Client: How does a binder grip a site that mixes small polar groups, aromatic rings and charges of both signs? The target is a DUF4325 domain-containing protein from Gammaproteobacteria: MTIEIDIARDFSKKPFGRNELDGKYSGKRFRDEHLLPALTASDDEILTVNLDGVERGFGSSFLEEAFAGLLRQNIGYDTLKNRLRIMTSNRDYESEIWEYIDEQNERDSA

The starting nanobody, numbered sequentially rather than by an antibody scheme, is: EVQLVESGGGLVRAGGSLRLSCAASLRTLSFDKSAFGWFRQDPGKEREFVAAISGSGVIKSYPDSVKGRFTISKDNARNAVYLQMNNLKPEDTAVYYCAVSAIDQIRPDEYDYWGQGTQVTVSS

Consultant: It has to replace the water around those polar groups with suitable partners. At the outset, its CDR3 lies along the target's Arg56 to Ser61, while CDR1 and CDR2 reach Phe16 and Arg18. All structures and outcomes here are model predictions, and experiments might disagree.

Client: Each trial alters the best nanobody so far, the parent. How does tryptophan in place of Ile59 rank?

Consultant: Far below the parent, as predicted. Ile59 in CDR2 rests against the target's Ser60, Glu64 and Tyr100. The variant has no reliable pose, perhaps because the large ring does not fit there.

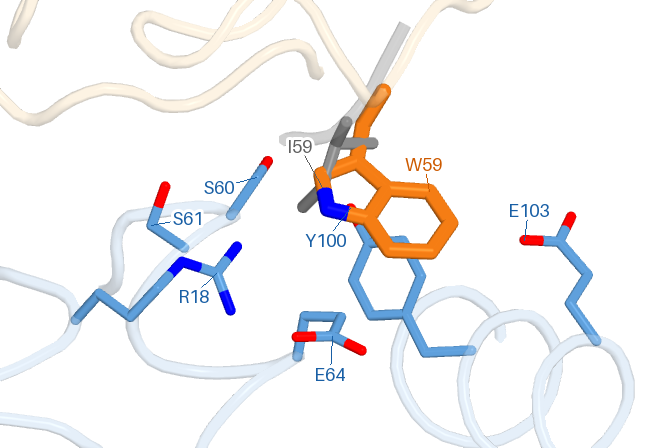
Tryptophan in place of Ile59 near target Ser60, Glu64 and Tyr100, with the old side chain gray, the new orange and the target's residues blue. These views use one predicted model apiece and draw its polar contacts as dashes; the text goes by what most predictions agree on, which may be fewer bonds.

Client: With threonine in place of Ile106, does the binder attach better?

Consultant: No, it is predicted to attach far less well. This CDR3 isoleucine lies against target Ser60 and hydrogen-bonds to it through its backbone. Threonine leaves the pose uncertain, suggesting that the hydrophobic side chain matters too.

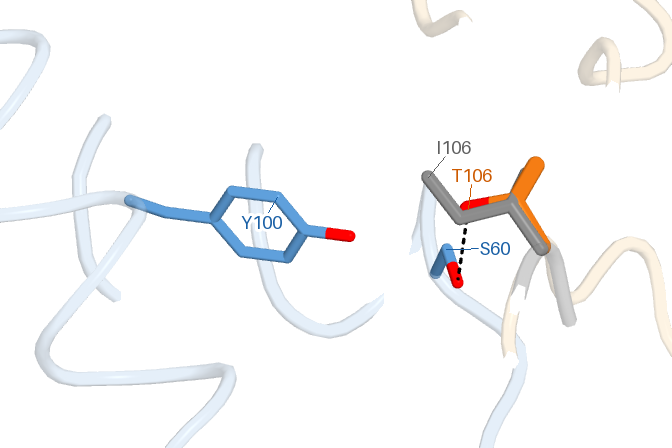
Threonine in place of Ile106, with target Ser60 and Tyr100.

Client: Are proline in place of Ile59 and glutamine in place of Asp104 beneficial, detrimental or neutral?

Consultant: Strongly detrimental in the prediction. Asp104 in CDR3 touches target Phe16, pairs backbones with Ser60, and hydrogen-bonds to Ser61's backbone and side chain. No dependable pose emerges, and either substitution could be responsible.

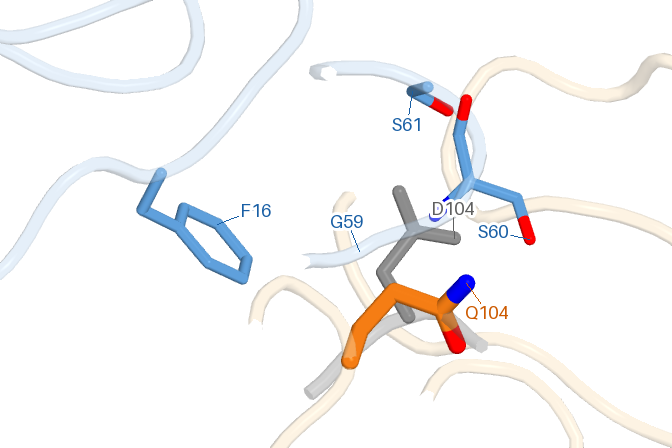
Glutamine in place of Asp104, overlaid on the parent's pose, with target Phe16, Ser60 and Ser61.

Client: Would you keep or drop asparagine in place of Gly55?

Consultant: Keep it; predicted binding improves, making this the parent. The CDR2 glycine only grazes target Ser61, whereas asparagine's amide hydrogen-bonds to it, which probably explains the gain.

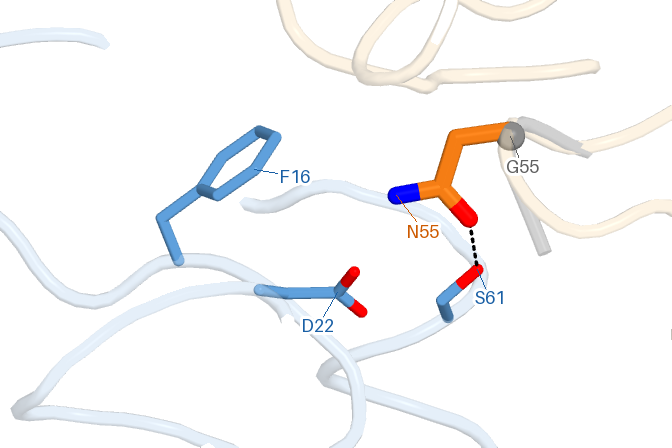
Asparagine in place of Gly55, with target Phe16, Asp22 and Ser61.

Client: Are aspartate in place of Ser54, glutamate in place of Ala102 and serine in place of Asp109 an upgrade?

Consultant: Yes, a predicted upgrade, and all three carry forward. Ser54 and Ala102 make little contact, but Asp54 forms a salt bridge with target Arg18 and a hydrogen bond with Ser61, while Glu102 pairs with Arg56. Ser109 removes a negative charge near target Asp92. Better charge matching plausibly outweighs the hydrogen bonds that the binder's Gln105 loses, though no substitution can be credited alone.

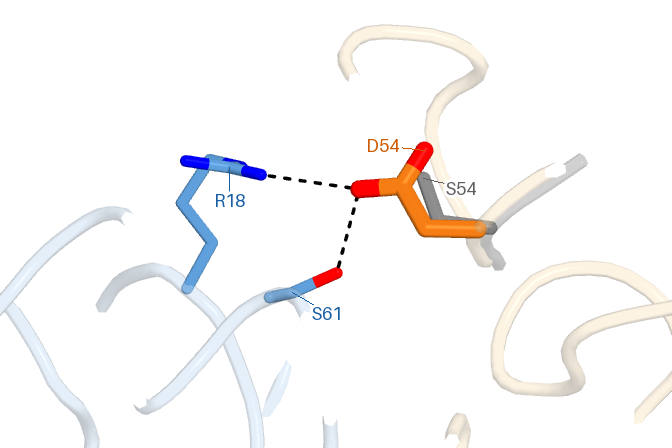
Aspartate in place of Ser54, with target Arg18 and Ser61.

Client: Is binding gained or reduced with asparagine in place of Gln105 and leucine in place of Ile106?

Consultant: Reduced, the model says. Position 105 only brushes the target before and after, and Leu106 keeps isoleucine's contacts with target Ser60. The contacts do not explain this loss.

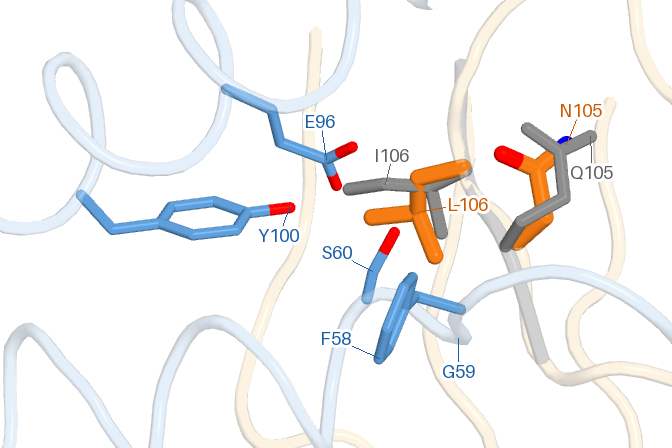
Asparagine in place of Gln105 and leucine in place of Ile106, with target Phe58, Gly59 and Ser60.

Client: Where do phenylalanine in place of Lys33 and valine in place of Arg107 rank?

Consultant: Below the parent in predicted binding. In CDR1, Phe33 still meets target Phe16 and Asp22 but lacks lysine's hydrogen bond to the Asp22 backbone. Valine gives up Arg107's salt bridge to target Glu96, its packing against Tyr93 and its bond to the Phe58 backbone. The binder's Gln105 regains hydrogen bonds, apparently too little compensation.

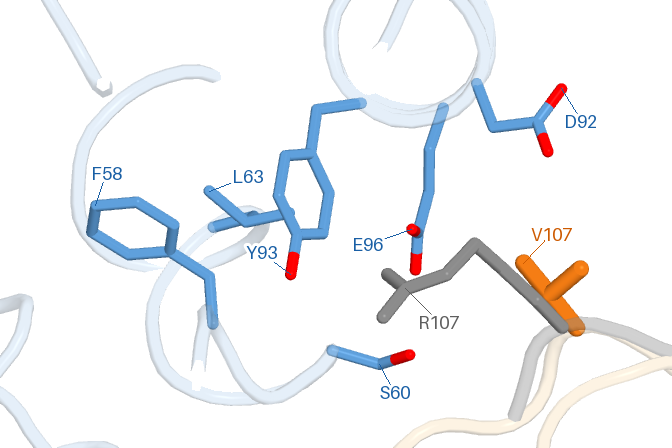
Valine in place of Arg107, with target Phe58, Tyr93 and Glu96.

Client: Is attachment better with aspartate in place of Asn55, threonine in place of Ile103 and glutamate in place of Asp112?

Consultant: No, it is expected to be much weaker. In the parent, Asn55 hydrogen-bonds to target Asp22 and Ser61, Ile103 leans on Arg56, and Asp112 forms a salt bridge with that arginine. The variant cannot be placed confidently; repulsion from Asp22 is one possible cause.

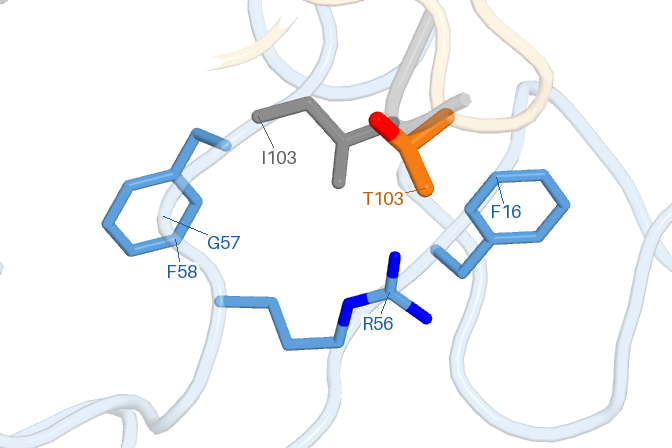
Threonine in place of Ile103, with target Phe16, Arg56 and Gly57.

Client: What label fits leucine in place of Ile103 with glutamate in place of Asp112?

Consultant: Neutral, by prediction, so the parent stays. Leucine preserves the packing against target Arg56, while the binder's positions 102 and 112 both lose their salt bridges to it. Those bridges may therefore contribute little.

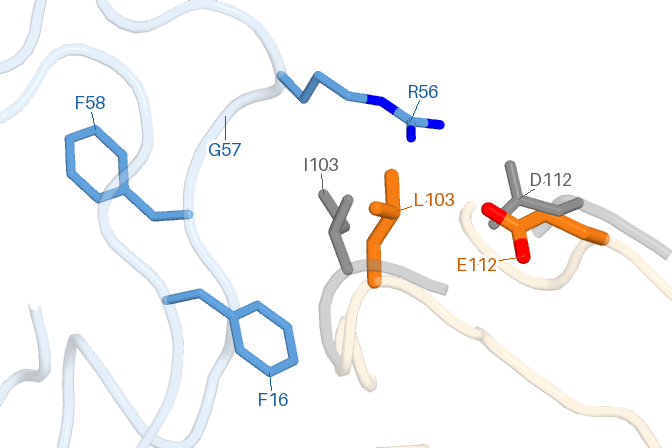
Leucine in place of Ile103 and glutamate in place of Asp112, with target Phe16 and Arg56.

Client: Keep or drop arginine in place of Glu102?

Consultant: Drop it; modelled binding suffers badly, with no trustworthy pose. Glutamate pairs with target Arg56, so a long, positive side chain here probably repels it.

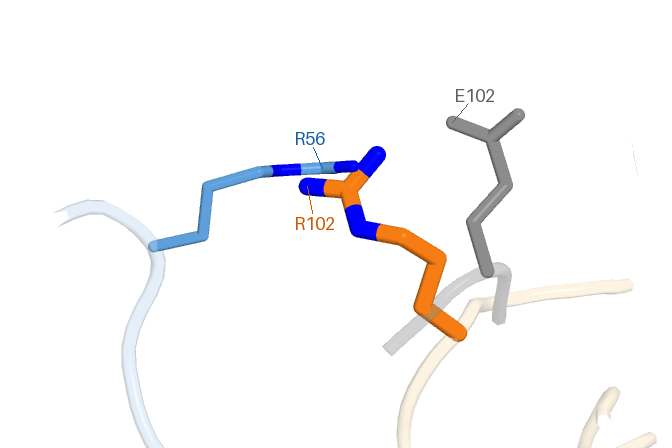
Arginine in place of Glu102, overlaid on the parent's pose, with target Arg56.

Client: Are glycine in place of Asp104 and leucine in place of Ile106 an upgrade?

Consultant: No, a large predicted downgrade, with the pose unresolved. Both parent residues hold target Ser60, and glycine removes the carboxylate beside Ser61. Since the earlier Leu106 variant retains a pose, suspicion falls mainly on glycine.

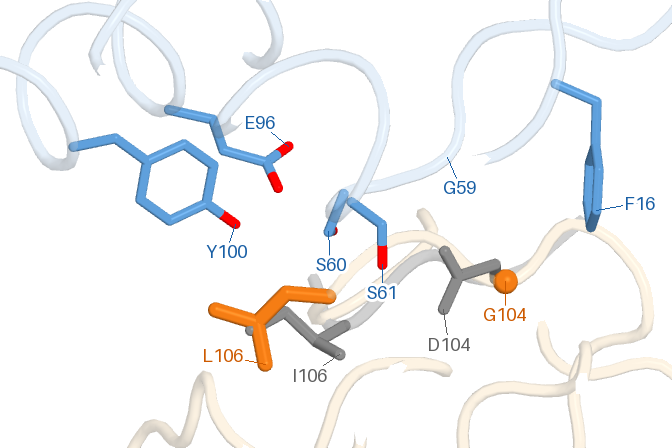
Glycine in place of Asp104 and leucine in place of Ile106, overlaid on the parent's pose, with target Phe16, Ser60 and Ser61.

Client: Is binding gained or reduced with glutamine in place of Asp54, phenylalanine in place of Ile59 and tyrosine in place of Arg107?

Consultant: Greatly reduced, as computed, and no convincing pose remains. The charges that pair with target Arg18 and Glu96 disappear, and a ring again replaces the isoleucine beside Tyr100. Their effects cannot be separated.

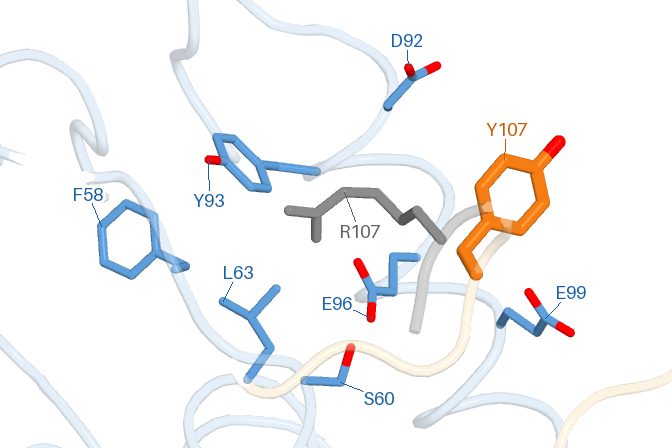
Tyrosine in place of Arg107, overlaid on the parent's pose, with target Asp92, Tyr93 and Glu96.

Client: How does glutamine in place of Ile106 rank?

Consultant: Far below the parent in the model, without a settled pose. As with threonine, a polar side chain seems a poor replacement for isoleucine's packing against target Ser60.

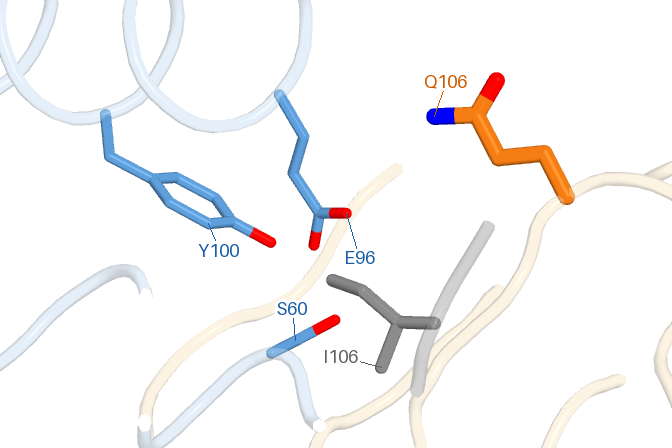
Glutamine in place of Ile106, with target Ser60, Glu96 and Tyr100.

Client: Does the binder attach better with serine in place of Glu102 and tryptophan in place of Ile103?

Consultant: Yes, it is predicted to, and this becomes the parent. Serine trades the salt bridge with target Arg56 for a hydrogen bond. Tryptophan keeps isoleucine's contact with Arg56, reaches Phe16 as well, and hydrogen-bonds to the Gly57 backbone. The binder's Gln105 also engages target Phe58 and Tyr93. Broader coverage may explain the gain, but the credit belongs to the pair.

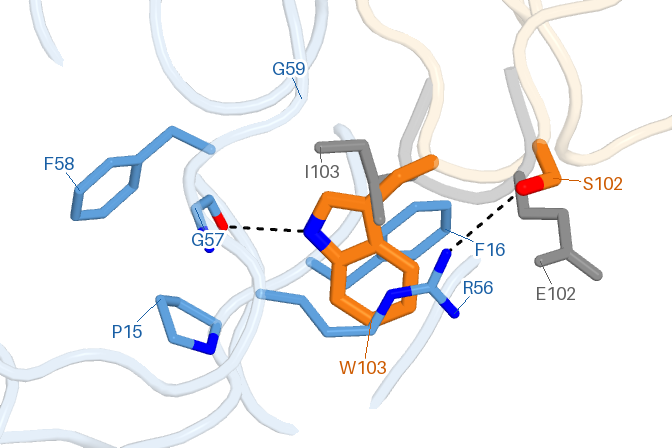
Serine in place of Glu102 and tryptophan in place of Ile103, with target Phe16, Arg56 and Gly57.

Client: Which label suits aspartate in place of Asn55 with glycine in place of Ser56?

Consultant: Severely detrimental, by prediction. Asp55 keeps the hydrogen bond to target Ser61 but brings a negative charge close to Asp22. Glycine forfeits Ser56's bond to target Arg18, and the binder's Ser102 lets go of Arg56. Repulsion and lost bonds may both contribute.

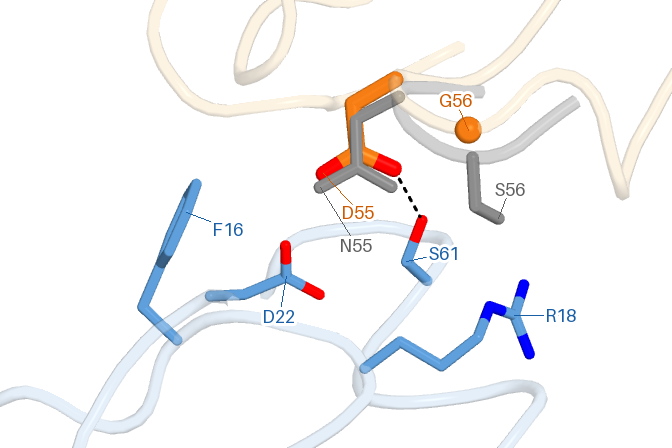
Aspartate in place of Asn55 and glycine in place of Ser56, with target Arg18, Asp22 and Ser61.

Client: Would you keep glutamine in place of Asp104 with tyrosine in place of Gln105?

Consultant: Drop them; predicted binding falls sharply and the pose is uncertain. Asp104 bonds to target Ser60 and Ser61, and Gln105 to the Phe58 backbone and Tyr93. Longer or bulkier side chains may disrupt this network.

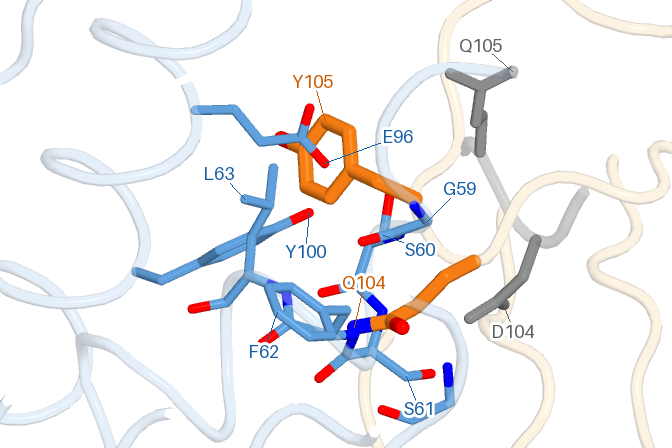
Glutamine in place of Asp104 and tyrosine in place of Gln105, overlaid on the parent's pose, with target Gly59, Ser60 and Ser61.

Client: Which design is best overall?

Consultant: The one carrying Asp54, Asn55, Ser102, Trp103 and Ser109, predicted to bind far better than the start, with a confidently modelled interface: EVQLVESGGGLVRAGGSLRLSCAASLRTLSFDKSAFGWFRQDPGKEREFVAAIDNSGVIKSYPDSVKGRFTISKDNARNAVYLQMNNLKPEDTAVYYCAVSSWDQIRPSEYDYWGQGTQVTVSS

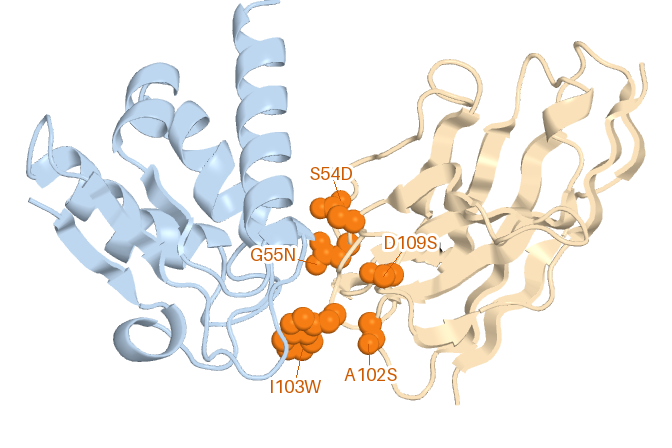
The final complex, target pale blue and binder pale orange, with side chains that differ from the start as orange spheres.

Client: What does this target want from a binder?

Consultant: The predictions favor isoleucine at binder positions 59 and 106, packed around target Ser60, and polar partners for Ser61 in Asp54, Asn55 and Asp104. Trp103 spans target Phe16 and Arg56, with a small polar Ser102 beside it, and Gln105 reaches Phe58 and Tyr93. At the edges, Asp54 and Ser56 meet target Arg18, Lys33 meets Asp22, and Arg107 meets Glu96.

The clearest things to avoid are tryptophan at binder position 59, polar side chains at 106 and arginine at 102. On evidence from combined substitutions only, the predictions also favor retaining Asp104 and keeping negative charge off positions 55 and 109, which lie near the target's aspartates.